Engineer: What stands out on this target, the abasic site processing protein, is a methionine lying exposed on a helix, a greasy spot on a surface otherwise crowded with charge. The binder is a 67-residue minibinder. These are the starting sequences.
Target: MCYDIAFTTKIESIFKIMPLLQTAPGANLQFDATYHKIGMSYPQWPIVVNHEGPQLALFNWGPIPKMLNTPEKVKRQRQMFLNARSEKVLEPKTLWNAIRTQRCLIPVTGFFEYREVPGLKNKVPYYIKSQEQEVFFIAGLWALSNSWDVDKPERIPTFSLLTRSANNVMRQIHNGGDNAGRMPMMLTNELAEEWIKPDLTDTDIRDVLQYEQPSDTLQFWTVNSVRKAKPDDASVIAEINYEGLPPVTV
Starting binder: DEDKELFEKIIDAIDGLDFSEAVKKVIEIFKENGINISEDNAKYAVSLAFKRYFDLKDFKEFMKDVR

Folding the sequences together gives this model.
Amino acid sequence: MCYDIAFTTKIESIFKIMPLLQTAPGANLQFDATYHKIGMSYPQWPIVVNHEGPQLALFNWGPIPKMLNTPEKVKRQRQMFLNARSEKVLEPKTLWNAIRTQRCLIPVTGFFEYREVPGLKNKVPYYIKSQEQEVFFIAGLWALSNSWDVDKPERIPTFSLLTRSANNVMRQIHNGGDNAGRMPMMLTNELAEEWIKPDLTDTDIRDVLQYEQPSDTLQFWTVNSVRKAKPDDASVIAEINYEGLPPVTV
Amino acid sequence: DEDKELFEKIIDAIDGLDFSEAVKKVIEIFKENGINISEDNAKYAVSLAFKRYFDLKDFKEFMKDVR
């Protein structure tokens, strides 16, 4: 599952790849370059939604479904909703099917995944990005959630990151664990614009979600552990060599 | 201190694991240390441990729920 994302450039770069994008009315977006953010902290992130045209606003990662109806349930279970398997979006009686009309885009510069390597005790972290563009979109779903925060009891905008079956490169990198062979649902700019249209049929949704990012469009390298890293700066994505790595073939 | 040793063992053991793998590992480590942690508490422990700034103080607060 994808829990680790980056946006290492200025937020203004998003407007370059989506010319009709506007900042939500009255919003003053404060979002600094972020070399690593983990979904378990339920952070705010700049998200593209369609509200009479594409708009950029801050949403919290991690929906809080209605069944999480006490603060205790939220603390114990919210992490389960950070990712949504794209295969569930059109599956009846799922949360993701119920909110499939509430589509969004998650702009990133890259994401992180861990590789099992024979002979190494700990998994090896990789940073993965597009060779074709600095900023790219991951498909998402949004929900207006009850925060259950005793300090701020309100409805908050939230999102879940869609995942799919991995391409050849990502299958080799995300190769272990119960969720082996998953990757973020990366979209082209054209498919991103399609994904957030207000009137998609289920067939249109299926057609977008069948897209597989070509392996040869990915750039990737090994980094230090991002879950133990302390400074949030360029050293987070600096290449670190590990001995004994099997090649990753395209 | 016992909590420090347990904390450090857990943090090292779950580095790079996915969520479900980490939950299984946490349950195993607690059992080896004489604590039968519930699956829900293990899930919560992993969600805390995956946060970027989870430290020993936070772990000791969590331990109040499981001792």
The methionine is the target's M40. What does the binder place there?

Analyst: Two phenylalanines, F19 and F50, which also reach the target's Y3, Q79, I38 and R227. Around them the contacts are mostly polar: the binder's S20 and K24 meet the target's D178, its E21 pairs with K123, and its Y44 lies on K75 and R76. All of this is computed, not measured: the complexes are predicted structures, and each ranking is derived from them.

Engineer: Trial 1 makes two changes, F19L and K43R. F19 opens helix 2, against the target's Y3, M40 and Q79. K43, on helix 3, only grazes R76 and Q79. What happens?

Analyst: The pair is predicted to improve binding by a large margin, and both changes enter the working design. L19 keeps all three of F19's contacts and adds the target's M80. R43 hydrogen-bonds to the backbone of R76 and rests on Q79 and M80. A plausible reason is that leucine still fills the greasy spot while arginine offers more hydrogen-bonding groups than lysine, but the trial can't divide the credit.

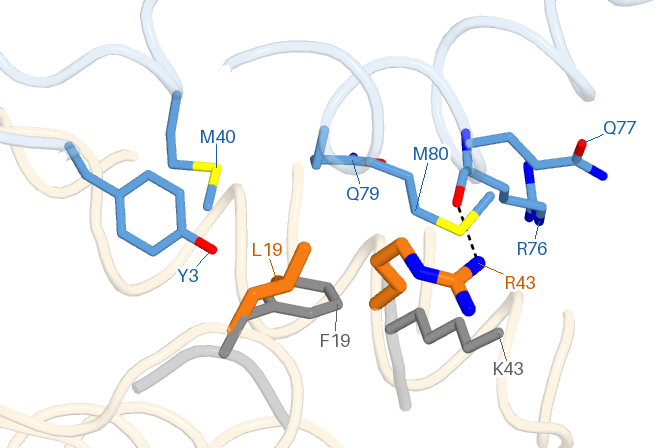
Close-up of F19L and K43R, with the old side chains gray, the new ones orange and the target's Y3, M40, R76, Q77, Q79 and M80 blue. The close-ups each come from a single predicted structure, whose polar contacts are dashed; a bond that most other predictions lack is treated as absent in the text.

Engineer: Trial 2 combines D18V, L19A and F62Y. D18 sits in the loop before helix 2 and hydrogen-bonds to the target's D178 and N179. L19 is on the methionine patch, and F62, on helix 4, lies at the edge near R76.

Analyst: This variant ranks far worse, so the working design stays as it is. The prediction doesn't settle on a reliable placement, which leaves no new contacts to read. Valine can't make D18's side-chain hydrogen bonds and alanine is much smaller than leucine, so either could plausibly hurt, but the three changes can't be separated.

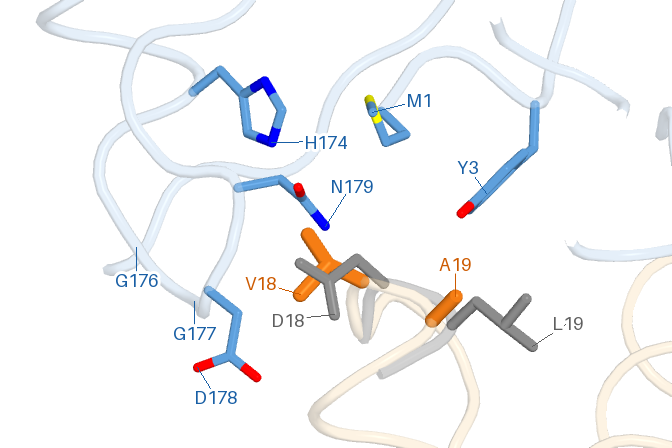
Close-up of D18V and L19A, the variant laid onto the earlier design's pose, with the target's M1, Y3, H174, G176, G177, D178 and N179.

Engineer: Trial 3 is a single change, F50M. F50 is on helix 3, touching the target's I38, M40 and R227.

Analyst: It is predicted to be advantageous, and M50 joins the working design. The methionine touches the same three target residues, so the contact list doesn't explain the gain. One possibility is that a flexible, unbranched side chain fits this mixed surface more easily than a rigid ring.

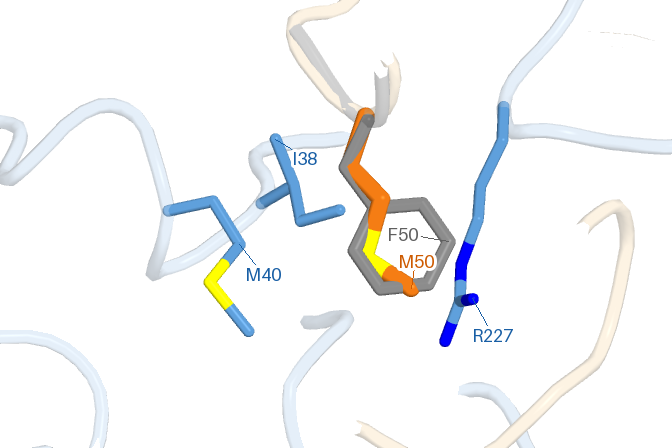
Close-up of F50M with the target's I38, M40 and R227.

Engineer: Trial 4 is L17Y. L17 is in the loop between helices 1 and 2, and its listed contact is a backbone hydrogen bond to the target's R227.

Analyst: The change is predicted to be tolerated, with no real difference either way, so L17 stays. The backbone bond survives, as it doesn't depend on the side chain, and the tyrosine ring now lies against the target's K123. That extra contact appears to add little.

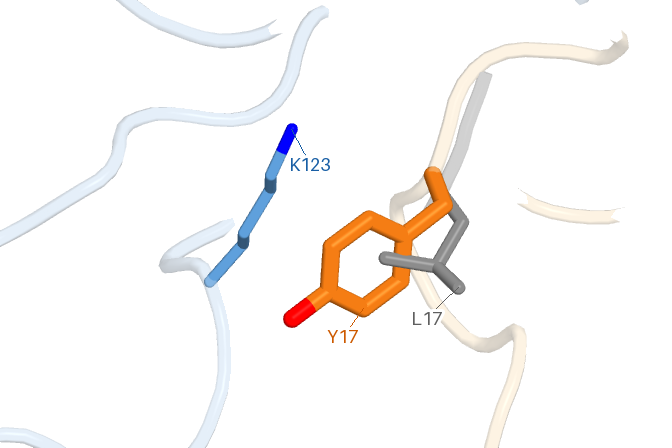
Close-up of L17Y with the target's K123.

Engineer: Trial 5 brings E21F, D40Q and Y53R together. E21, on helix 2, forms a salt bridge with the target's K123 and rests on G177. D40, on helix 3, hydrogen-bonds to Q77 and lies on R76. Y53 is in a loop, just within reach of K230.

Analyst: Together they are predicted to be severely damaging, and none is kept. Again the placement is unreliable, so the new contacts can't be described. Two acidic residues near basic ones are lost, which may matter, but no single change can be blamed.

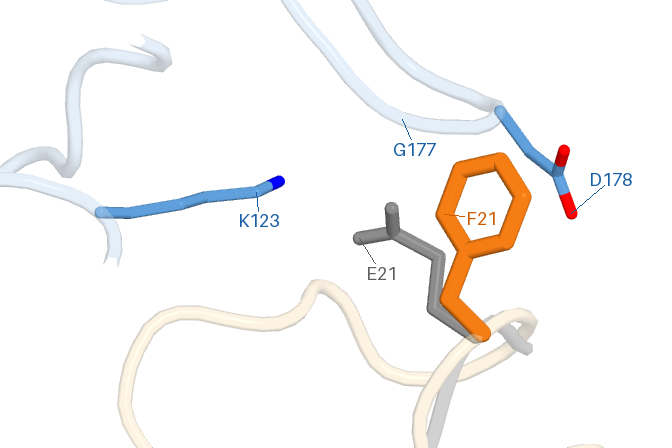
Close-up of E21F, the variant laid onto the earlier design's pose, with the target's K123, G177 and D178.

Engineer: Trial 6 is Y44A, alone. Y44 is on helix 3, its ring against the target's K75 and R76.

Analyst: It is predicted to impair binding severely, and Y44 stays. Alanine has only faint contact with K75, R76 and Q79. The likely reason is the lost ring, a broad surface for the long side chains of lysine and arginine to lie on.

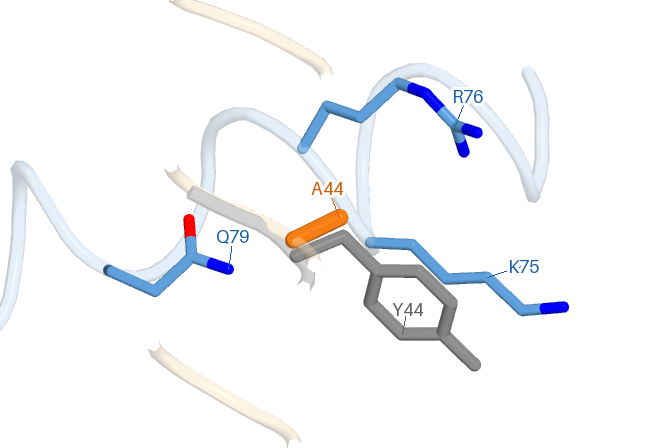
Close-up of Y44A with the target's K75, R76 and Q79.

Engineer: Trial 7 is I14G. I14 is near the end of helix 1 and has only slight contact with the target's R227.

Analyst: It ranks far worse, and I14 stays. The interface doesn't explain this: little contact is lost, and the binder's R52 even gains some. The cause may lie within the binder, since glycine removes a greasy side chain and loosens a helix.

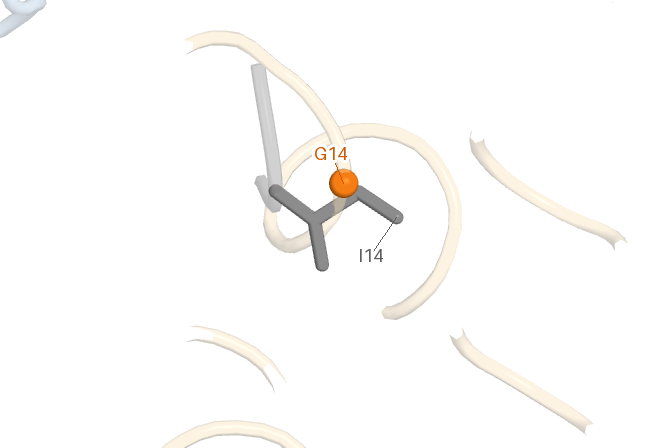
Close-up of I14G, where no target residue is close enough to be drawn.

Engineer: Trial 8 makes three changes: I11V, V46A and D65E. I11, on helix 1, and V46, on helix 3, have no steady contact with the target. D65, on helix 4, comes only marginally near R76.

Analyst: The set is expected to enhance affinity, and all three changes join the working design. The clearest new contact is a salt bridge from E65 to the target's R76, perhaps because glutamate is longer than aspartate, although E65 also sits near the like-charged E72. V11 comes only lightly near K228, and A46 still makes no steady contact. L19 and M50 lose some of their contacts, so the gain can't be pinned on one change.

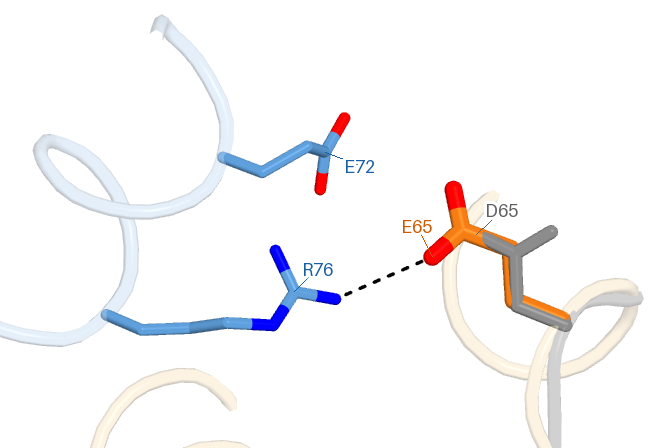
Close-up of D65E with the target's E72 and R76.

Engineer: Trial 9 combines R43K, Y53L and E65D, so positions 43 and 65 return to their starting residues. R43 holds the backbone of the target's R76, Y53 is at the margin near K230 and D232, and E65 pairs with R76.

Analyst: The trio ranks far worse, and the working design is unchanged. K43 keeps M80 but loses Q79 and the hydrogen bond to R76's backbone. L53 has no steady contact, while D65 still pairs with R76. The lost arginine contacts are a reasonable suspect, but not an isolated one.

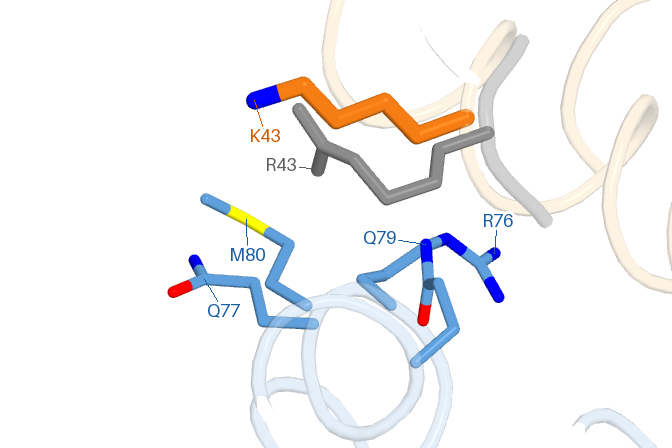
Close-up of R43K with the target's R76, Q77, Q79 and M80.

Engineer: Trial 10 is L19A by itself, on the methionine patch formed by the target's Y3, M40 and Q79.

Analyst: It is predicted to be highly damaging, and L19 stays. The alanine reaches only Y3, giving up M40 and Q79. It is probably too small to cover the patch. Unlike trial 2, this result belongs to L19A alone.

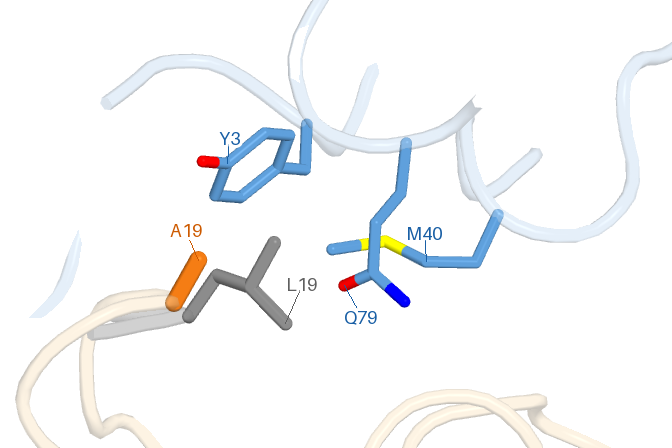
Close-up of L19A with the target's Y3, M40 and Q79.

Engineer: Trial 11 returns to the loop with L17F. L17 still contributes its backbone hydrogen bond to the target's R227.

Analyst: It is expected to reduce affinity, so L17 stays. The backbone bond remains and the ring lies against the target's K123, just as tyrosine's does in trial 4. Phenylalanine lacks tyrosine's polar hydroxyl, which may make it less suited to this charged spot. Some neighboring contacts also go, including a hydrogen bond from the binder's D18 to H174.

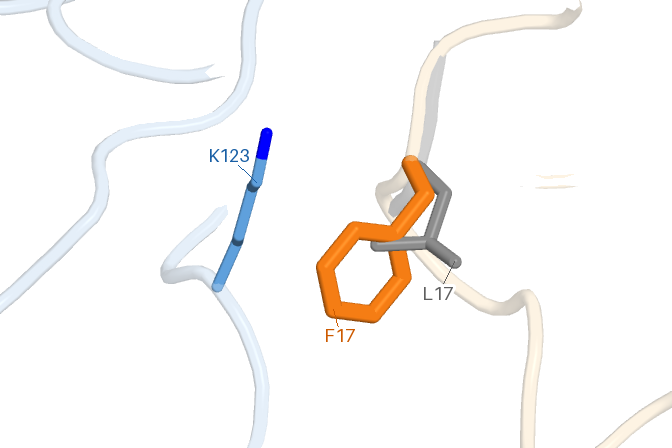
Close-up of L17F with the target's K123.

Engineer: Trial 12 is Y53T. Y53 is in the loop after helix 3, lightly touching the target's K230 and D232.

Analyst: It ranks about level with the working design, which keeps Y53. Threonine makes no steady contact here, but there was little to lose.

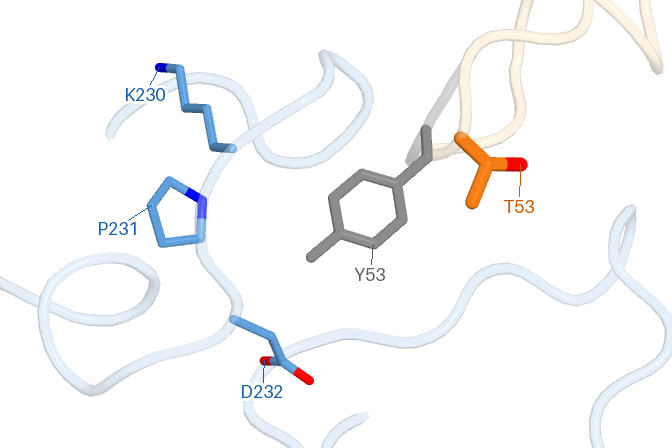
Close-up of Y53T with the target's K230, P231 and D232.

Engineer: Trial 13 pairs S20D with E65P. S20, on helix 2, hydrogen-bonds to the target's D178, and E65, on helix 4, forms the salt bridge with R76.

Analyst: The pair is predicted to impair binding badly, and neither change is kept. No dependable placement emerges. S20D would set one acid against another, and proline tends to disrupt helices, so both are suspects and neither is proven.

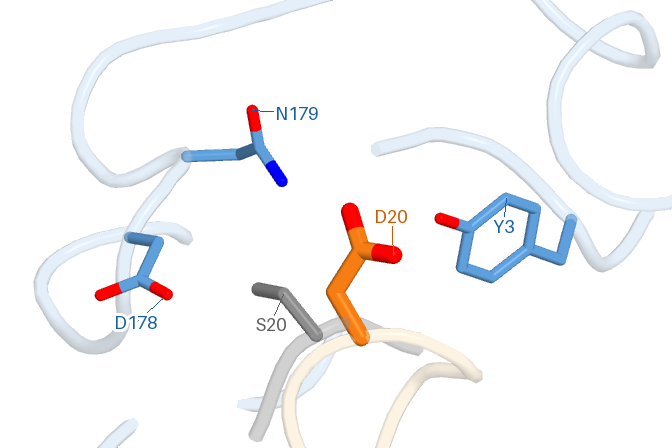
Close-up of S20D, the variant laid onto the earlier design's pose, with the target's Y3, D178 and N179.

Engineer: Trial 14 is E21R, alone, reversing the charge that faces the target's K123.

Analyst: It ranks worse, and E21 stays. R21 finds a new partner in the target's E116 and still rests on G177, but now sits close to K123 with the same charge. That repulsion probably offsets the new salt bridge.

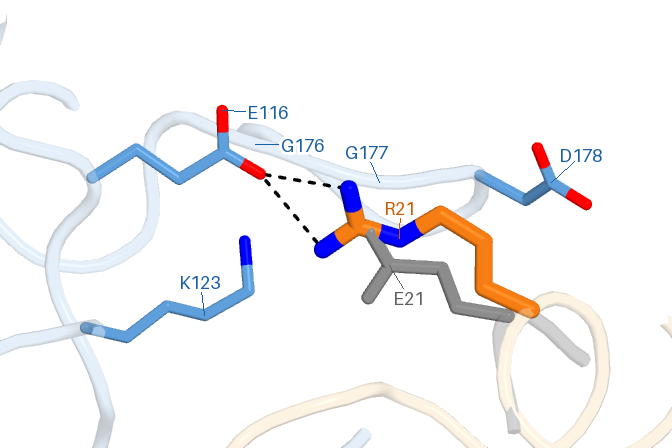
Close-up of E21R with the target's E116, K123, G176, G177 and D178.

Engineer: Trial 15 combines D40E and Y44F on helix 3. D40 meets the target's R76 and Q77, and Y44 lies on K75 and R76.

Analyst: This is predicted to be severely damaging, and both original residues stay. The contacts don't show why: E40 and F44 touch the same target residues as before. Losing tyrosine's hydroxyl or lengthening the acid could matter, but the trial can't say which.

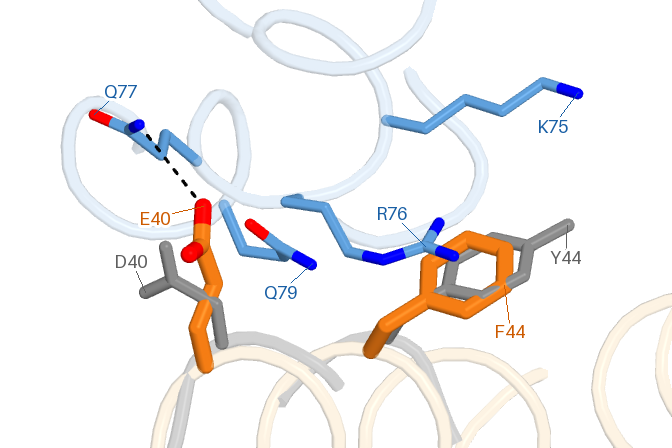
Close-up of Y44F and D40E with the target's K75, R76, Q77 and Q79.

Engineer: Which design stands at the end?

Analyst: The one formed in trial 8, predicted to bind far better than the start. It carries I11V, F19L, K43R, V46A, F50M and D65E.
Final binder: DEDKELFEKIVDAIDGLDLSEAVKKVIEIFKENGINISEDNARYAASLAMKRYFDLKDFKEFMKEVR

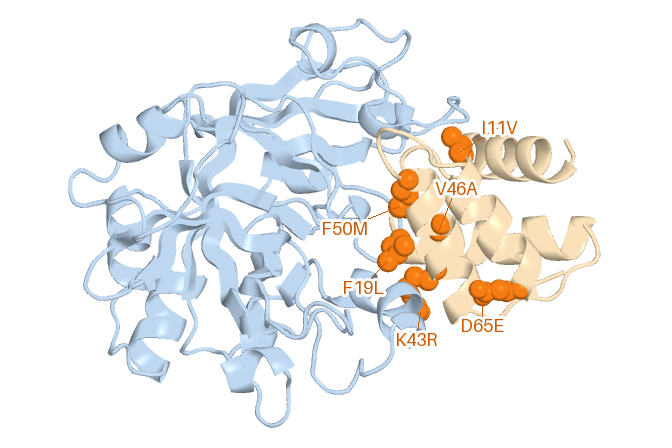
The whole final complex, target pale blue and binder pale orange, with the side chains that differ from the start as orange spheres.

Engineer: So what does this target want from a binder?

Analyst: The predictions favor a compact greasy contact ringed by matched polar ones. At position 19, near the target's M40, they favor leucine; alanine is too small. At 50, methionine ranks above phenylalanine. Position 44 needs an aromatic residue over K75 and R76, and tyrosine is the safe choice, since phenylalanine fails only alongside D40E. Position 21 should stay acidic to face K123, as arginine there ranks worse.

Arginine at 43 and glutamate at 65 look favorable around R76, though both were only ever changed in company. Near D178, S20 and K24 are sensible to keep: S20D fails only in a pair, and K24 is never varied. Position 17 accepts leucine or tyrosine but not phenylalanine, and position 53 tolerates threonine.

The things to avoid are shrinking the side chains at 19 and 44, placing positive charge beside K123, and putting glycine at 14, which matters despite its slight contact with the target.